# Shaping a nanobody against a bacterial DUF4265 protein

The target is a bacterial DUF4265 domain-containing protein, possibly just one domain of it. The binding site is largely helical, with neighbouring loops and a strand, and mixes acidic side chains with hydrophobic patches.

Target sequence: MIKYQDLELAFDFVSFGGYSENEAYFSKKTGKFYYISDNIDAEEESIPDDLFESDEYIQVPDKQELDLGKQLVIDFTSEHLADELENVYQVFRKKGAYSRFKELLANRGLVEKWHQYEEINQKKALSAWAKEHDIDLNEK

Starting nanobody: QVQLQESGGGLVQAGGSLRLSCVASGRLSRRRLDVWFRQAPGKERKFVAAIKSDSTSSAESVKGRFTISRDNAKNTVHLQMNSLKPEDTAVYYCHSGERLTNTDYWGKGTQVTVSS

In silico complex, binder last:
């Protein structure tokens, strides 16, 4: 059994699409997470030799794999900001989309509702993923 | 426009300790991910440790020696580095980000040099 917060940390790490491509792997045997940045030198990082070969290790999904990126924003907008739906579609055609969306939320007083929406849907998606892989997840 | 500033680096002998700090100049989400990375000369920037809420993780090469922590009241993330080795020599960068809003901030880095 693993804590939801530990899976969430790994999920955030791999979903962060910034400077380098991040990966994380979960061992079904030991319950440990292994965090890997792109250009990792396996010799220097002391990771298991069979990390990429054994079925003991399950790769942690990113936000795109779980539809928790742009699609989540569109879903929220449809439910709570329907009058802005076309605007949000246009916002996501340009760089800085998430910044603009956050400004819209702040102007409409919806920042906290959005955060709650994110957390609920993230938890549902990660719990479903864990169940699919027979991972015992403590959601409390 | 949040700015991150690292401090606490320096020269230390092998076996010694350093405590790095990363202070944010503005408000950051309590739901953010804070990460320390390091970059040795001629090498790529590599993961060291991450924290979100009370959950932490660290690279296997530093596990048991480095501890990441966060003080939300002071907008500060720390990296306690114990039992330092020459291979820990690098510029250490702090990073804060929130994945769903695709926002991220990087510090300028602080040099850590571990002599034999």
């Amino acid at each position: 059994m693993i804590k939801y917060q530990d899976l969430e940390l790994a999920f955030d790490f791999v979903s962060f699409g910034g400077y380098s491509e991040n990966e994380a792997y979960f061992s079904k045997k030991t319950g440990k997470f292994y965090y890997i940045s792109d250009n990792i030198d396996a010799e220097e990082e002391s990771i298991p030799d069979d990390l990429f070969e054994s079925d003991e290790y399950i790769q942690v999904p990113d936000k795109q794999e779980l539809d928790l990126g742009k699609q989540l924003v569109i879903d929220f907008t449809s439910e709570h900001l329907a009058d802005e739906l076309e605007n949000v579609y246009q916002v996501f055609r340009k760089k800085g989309a998430y910044s603009r969306f956050k400004e819209l939320l702040a102007n409409r007083g919806l920042v906290e509702k959005w955060h709650q929406y994110e957390e609920i849907n993230q938890k549902k998606a990660l719990s479903a993923w864990a169940k699919e892989h027979d991972i015992d997840l403590n959601e409390k | 426009q949040v700015q991150l500033q690292e401090s606490g680096g320096g020269l230390v002998q092998a076996g010694g300790s350093l405590r790095l700090s990363c202070v944010a100049s503005g408000r950051l989400s309590r739901r953010r991910l804070d990460v320390w990375f390091r970059q040795a000369p001629g090498k790529e920037r590599k993961f060291v440790a991450a924290i979100k809420s009370d959950s932490t993780s660290s690279a296997e090469s530093v596990k048991g020696r480095f501890t990441i922590s966060r003080d939300n009241a002071k907008n500060t993330v720390h990296l306690q580095m114990n039992s330092l080795k020459p291979e820990d020599t690098a510029v250490y960068y702090c990073h804060s980000g929130e994945r769903l809003t695709n926002t991220d901030y990087w510090g300028k880095g602080t040099q850590v040099t571990v002599s034999s």

Nothing here is measured: all structures and effects on binding are computed predictions. Residues are numbered sequentially along each chain, without an antibody numbering scheme, and every swap is in the binder.

At the start, binder Arg31 in CDR1 forms salt bridges with target Glu118 and Glu119. Binder Lys52 in CDR2 pairs with target Glu8 and Asp12, and binder Arg99 in CDR3 shares that aspartate.

## Trial 1

Q: What happens if we change arginine 31 to glycine and arginine 99 to lysine?

A: The pair is predicted to be neutral, so the starting design stays. Glycine gives up the salt bridges to target Glu118 and Glu119 and a hydrogen bond to His115. Lysine preserves the links to target Asp12 and Gln122, while its packing moves to Phe16. Either binder Arg31 contributes less than its contacts suggest, or the swaps offset each other.

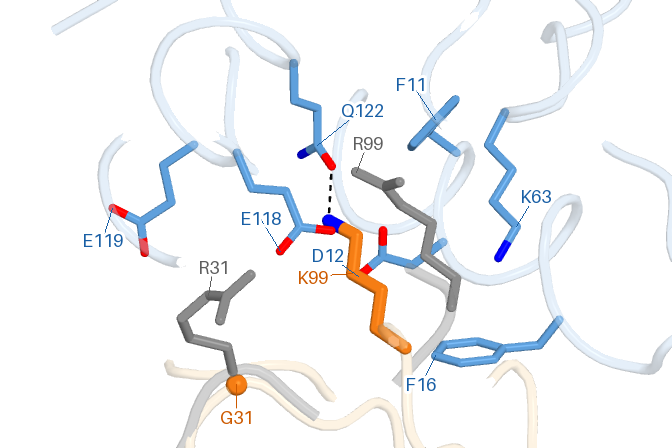
Arginine 99 to lysine and arginine 31 to glycine near target Asp12, Glu119 and Gln122, with old side chains gray, new ones orange and target residues blue. Dashes in these pictures mark polar contacts in a single prediction; the discussion ignores those that don't recur across predictions.

## Trial 2

Q: What about arginine 31 to lysine, arginine 99 to lysine and aspartate 104 to glutamate?

A: This set is predicted to be beneficial and becomes the best design so far. Binder Lys31 keeps a salt bridge to target Glu119, and binder Lys99 keeps one to target Asp12. In CDR3, the longer glutamate still lies against target Phe16 and now hydrogen-bonds to the backbone of Gly18. That extra reach may help, as may the retained charge at position 31, but neither is tested alone.

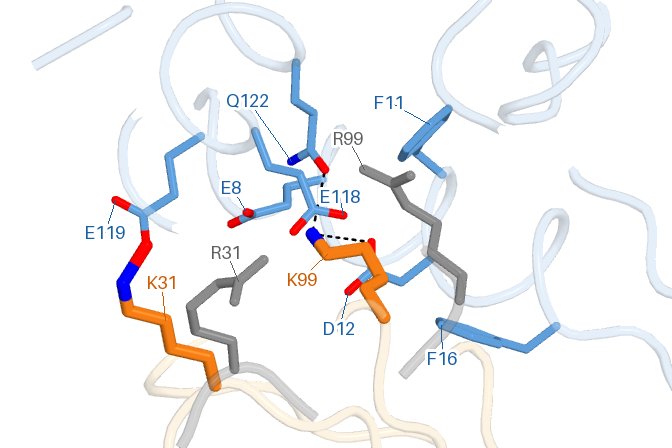
Arginines 99 and 31 to lysine, with target Glu8, Asp12, Glu119 and Gln122.

## Trial 3

Q: In CDR2, how do isoleucine 51 to lysine and threonine 56 to glycine fare?

A: They are predicted to be deleterious and are dropped. Both positions only graze target Leu9, before and after, so direct contacts do not explain the result. The swaps may disturb the loop's own shape.

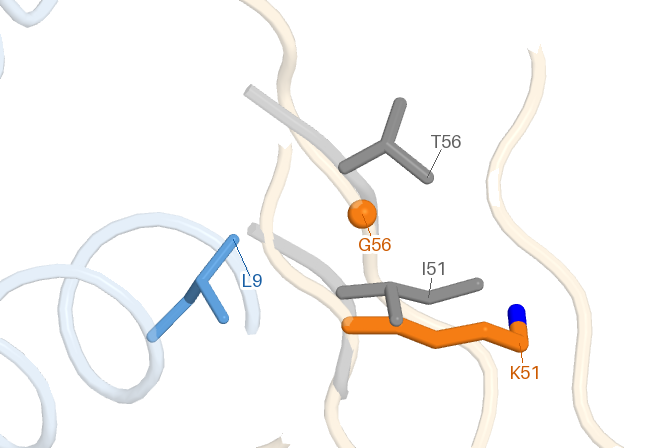
Isoleucine 51 to lysine and threonine 56 to glycine beside target Leu9.

## Trial 4

Q: Suppose we combine serine 55 to alanine, serine 57 to leucine and glycine 97 to alanine?

A: The predicted effect is deleterious, and none is kept. Binder Ala55 still rests on target Gln5 and Leu9, but lacks the hydroxyl that bonded to Asp6. The leucine touches target Leu9 as well as Tyr35, and binder Ala97 meets target Phe16. Meanwhile, binder Leu33 and Val35 lose contact with target Phe13. This trial cannot assign the cost to any one swap.

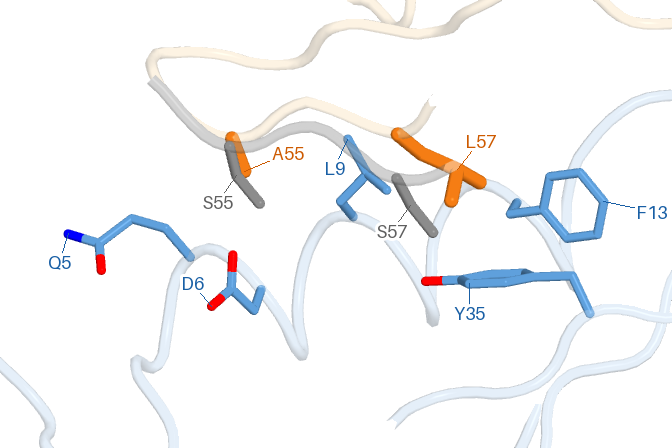
Serine 55 to alanine and serine 57 to leucine, with target Asp6, Leu9, Phe13 and Tyr35.

## Trial 5

Q: What does glycine 97 to alanine do by itself?

A: Alone it is predicted to be neutral, so glycine stays. The added methyl group in CDR3 settles against target Phe16, which glycine hardly reaches. An extra contact does not necessarily make a better design.

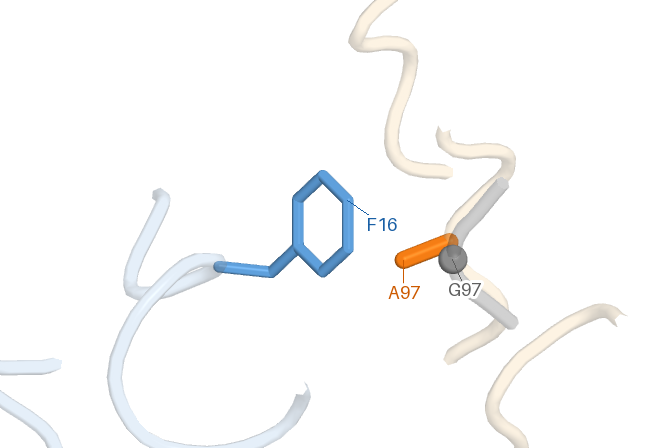
Glycine 97 to alanine next to target Phe16.

## Trial 6

Q: Further along CDR3, what follows from leucine 100 to asparagine?

A: The swap is predicted to be neutral and is not adopted. Leucine lies against target Lys102, Trp114 and His115, whereas the polar asparagine only brushes Tyr98 and Glu118. New contacts elsewhere may compensate: binder Lys46 pairs with target Glu45, and binder His95 meets target Phe16.

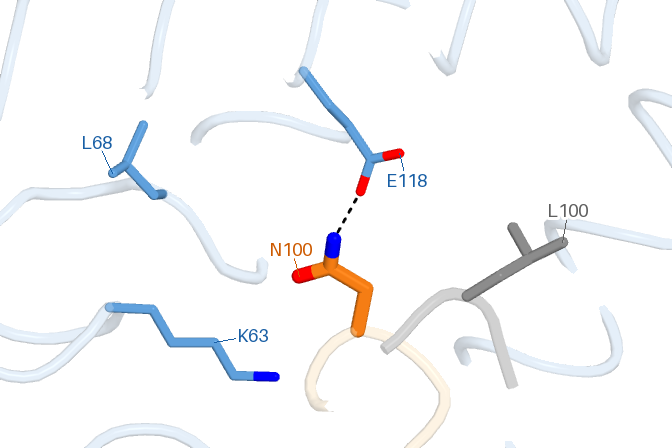
Leucine 100 to asparagine, with the old binder laid onto the new pose, near target Lys63, Leu68 and Glu118.

## Trial 7

Q: How does serine 55 to alanine do alongside glycine 97 to alanine?

A: Together they are predicted to be neutral, leaving the trial 2 design in place. The hydrogen bond to target Asp6 goes, while packing against Gln5 and Leu9 survives, and binder Ala97 again meets target Phe16. That bond seems dispensable here. Trial 4 differs only by binder Leu57, which suggests leucine is unhelpful in that particular combination.

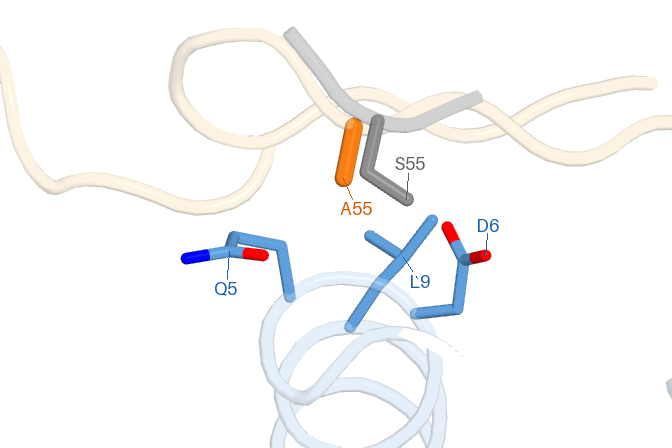
Serine 55 to alanine among target Gln5, Asp6 and Leu9.

## Trial 8

Q: What do you expect from arginine 30 to glycine with lysine 52 to leucine?

A: The pair is predicted to be beneficial, and both swaps carry forward. Leucine surrenders the salt bridges to target Glu8 and Asp12, and lies against Glu8 and Leu9. Binder Arg30 has no lasting contact, but its replacement hydrogen-bonds to target His115 through the backbone. Binder Ser29 also bonds to that histidine, and binder Lys31 takes over the pairing with target Glu8. Hydrophobic packing and a more adaptable CDR1 are both plausible causes.

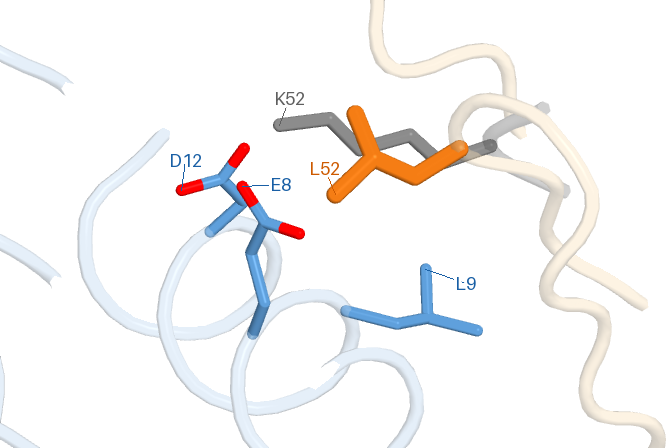
Lysine 52 to leucine facing target Glu8, Leu9 and Asp12.

## Trial 9

Q: What if we change serine 55 to leucine?

A: This is predicted to be strongly deleterious, and serine stays. Leucine retains contact with target Gln5, but loses the packing against Leu9 and the hydrogen bonds to Asp6 and the Gln5 backbone. The CDR1 bonds to target His115 also vanish. Since alanine is tolerated in trial 7, bulk is a likelier problem than the missing hydroxyl.

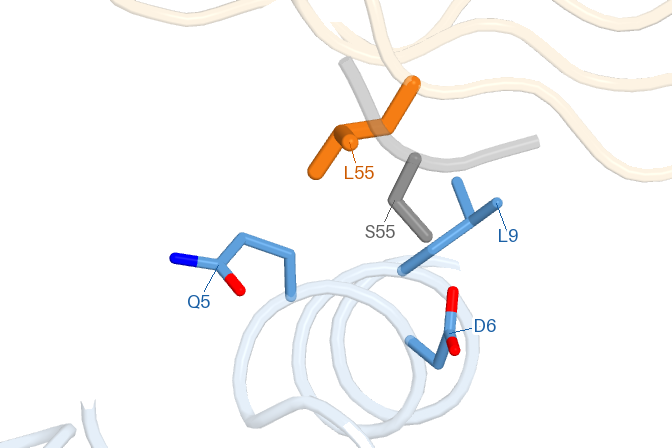
Serine 55 to leucine among target Gln5, Asp6 and Leu9.

## Trial 10

Q: Where do leucine 52 to tyrosine and serine 57 to leucine take us?

A: Their joint effect is predicted to be neutral, so the trial 8 design stands. Tyrosine hydrogen-bonds to target Glu8 and extends its packing to Asp12, while the new leucine spans target Leu9 and Tyr35. The pose shifts, however, and binder Lys31 loses its salt bridge to target Glu8. Gains and losses may cancel.

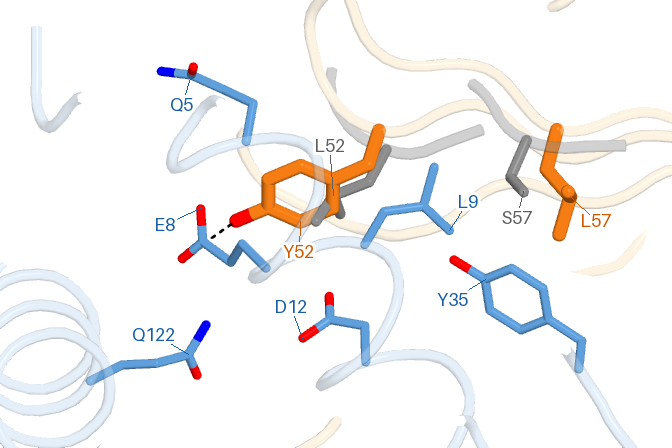
Leucine 52 to tyrosine and serine 57 to leucine, with target Glu8, Leu9, Asp12 and Tyr35.

## Trial 11

Q: How about leucine 33 to lysine, alanine 50 to glycine and asparagine 102 to tyrosine?

A: A strongly deleterious effect is predicted, and the set is discarded. The binder can no longer be placed reliably, so its new contacts are unknown. Beforehand, binder Leu33 rests on target Asp12 and Phe16, while the other two positions only skim the surface. Burying a charge near that aromatic ring could be costly, though the other swaps may share the blame.

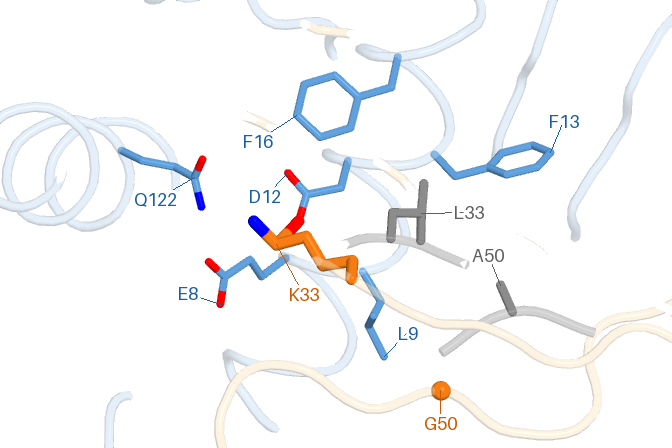
Leucine 33 to lysine and alanine 50 to glycine, with target Leu9, Asp12, Phe13 and Phe16.

## Trial 12

Q: What does serine 57 to leucine do on its own?

A: It is predicted to be beneficial, giving a new best design so far. Serine touches target Tyr35, whereas leucine bridges Tyr35 and Leu9, probably covering that hydrophobic patch more fully. Binder Leu33 also reaches target Leu9, though it leaves Phe16, and the framework gains contacts with target Asn39. Trials 4 and 10 include this swap without an overall gain, so its value appears to depend on the residues around it.

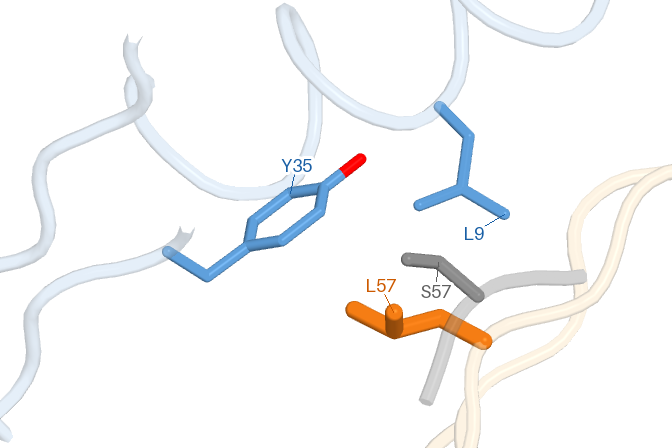
Serine 57 to leucine beside target Leu9 and Tyr35.

## Trial 13

Q: What comes of leucine 57 to alanine with glutamate 98 to aspartate?

A: These swaps are predicted to be deleterious and are set aside. Alanine keeps contact with target Tyr35 but loses Leu9. In CDR3, aspartate has the same charge as glutamate yet loses the salt bridge to target Lys102, and the pose shifts. Both side chains may simply be too short, although their costs cannot be separated.

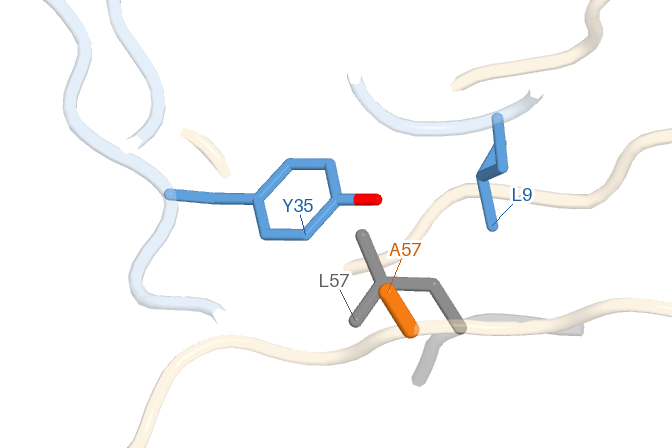
Leucine 57 to alanine beside target Leu9 and Tyr35.

## Trial 14

Q: Suppose we try lysine 31 to glycine, serine 55 to alanine and leucine 100 to tyrosine?

A: The combination is predicted to be deleterious, so the best design so far is unchanged. Glycine forfeits the salt bridges to target Glu8 and Glu119, and alanine the hydrogen bond to Asp6. Tyrosine leaves the target patch of Tyr98, Phe101, Lys102 and Trp114 for Lys63, Leu68, Glu118 and Gln122. Each of these binder positions has changed in an earlier neutral trial, so no single culprit is evident.

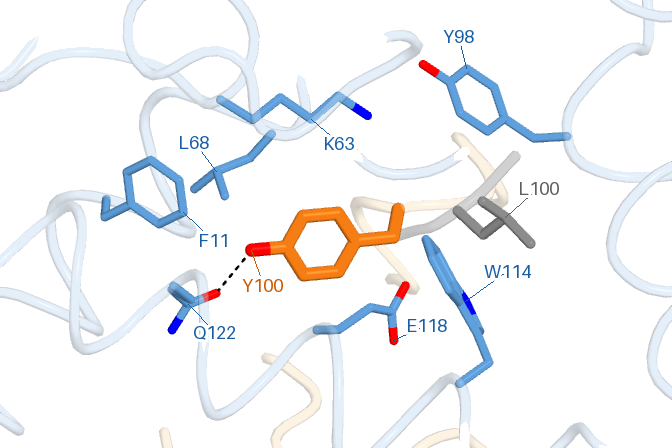
Leucine 100 to tyrosine, with target Lys63, Leu68, Tyr98, Trp114, Glu118 and Gln122.

## Trial 15

Q: What is the effect of glycine 30 to glutamine, lysine 31 to tyrosine and glutamate 104 to aspartate?

A: It is predicted to be deleterious, and none carries forward. Glutamine finds no steady partner. Tyrosine leans on target His115 but cannot replace the salt bridges to Glu8 and Glu119. The shorter aspartate still touches target Gly18, yet loses the hydrogen bonds to the Gly18 and Tyr19 backbone. Lost charge and lost reach could both contribute.

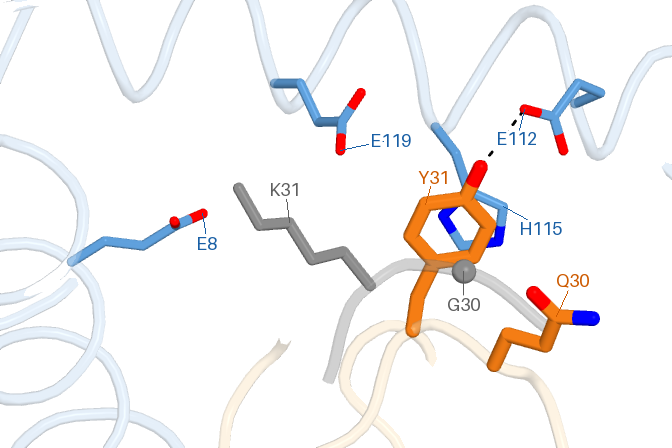
Lysine 31 to tyrosine and glycine 30 to glutamine, with target Glu8, His115 and Glu119.

## What this target wants

The best design overall comes from trial 12. It is predicted to be far better than the start, with a confidently modelled interface. Its new residues are Gly30, Lys31, Leu52, Leu57, Lys99 and Glu104.

Final nanobody: QVQLQESGGGLVQAGGSLRLSCVASGRLSGKRLDVWFRQAPGKERKFVAAILSDSTLSAESVKGRFTISRDNAKNTVHLQMNSLKPEDTAVYYCHSGEKLTNTEYWGKGTQVTVSS

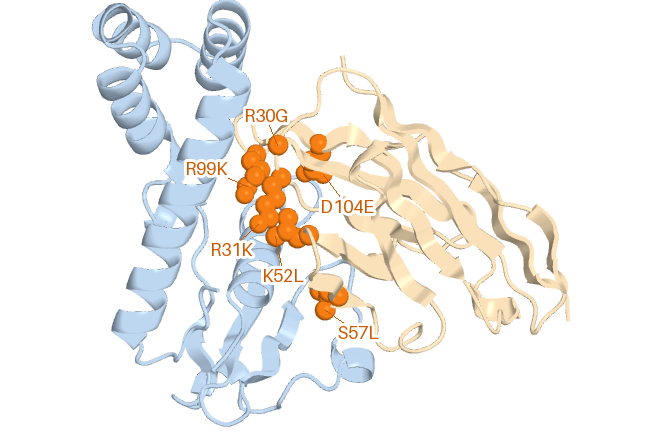
The final complex, with the target pale blue, the binder pale orange and side chains that differ from the start as orange spheres.

The predictions favor hydrophobic cover around target Leu9, supplied by binder Leu33, Leu52 and Leu57. Only Leu57, which also reaches target Tyr35, shows a benefit as a single swap. Nearby, binder position 55 is best kept small, as serine or alanine.

Around that patch, they favor long, charged side chains, though the evidence comes from combined swaps. Binder Lys31 pairs with target Glu8 and Glu119, binder Lys99 with target Asp12, and binder Glu98 with target Lys102. Binder Glu104 reaches the target backbone at Gly18 and Tyr19. The framework adds contacts around target Asn39, and binder Leu100 covers the patch at target Trp114, although asparagine is tolerated there in an earlier design.

The predictions argue most clearly against bulk at binder position 55. More tentatively, they discourage a charge at 33, removing the charge at 31, shortening 57, 98 or 104, and changing 51 and 56 together. Above all, they favor side chains that suit their neighbours in the binder as well as the target.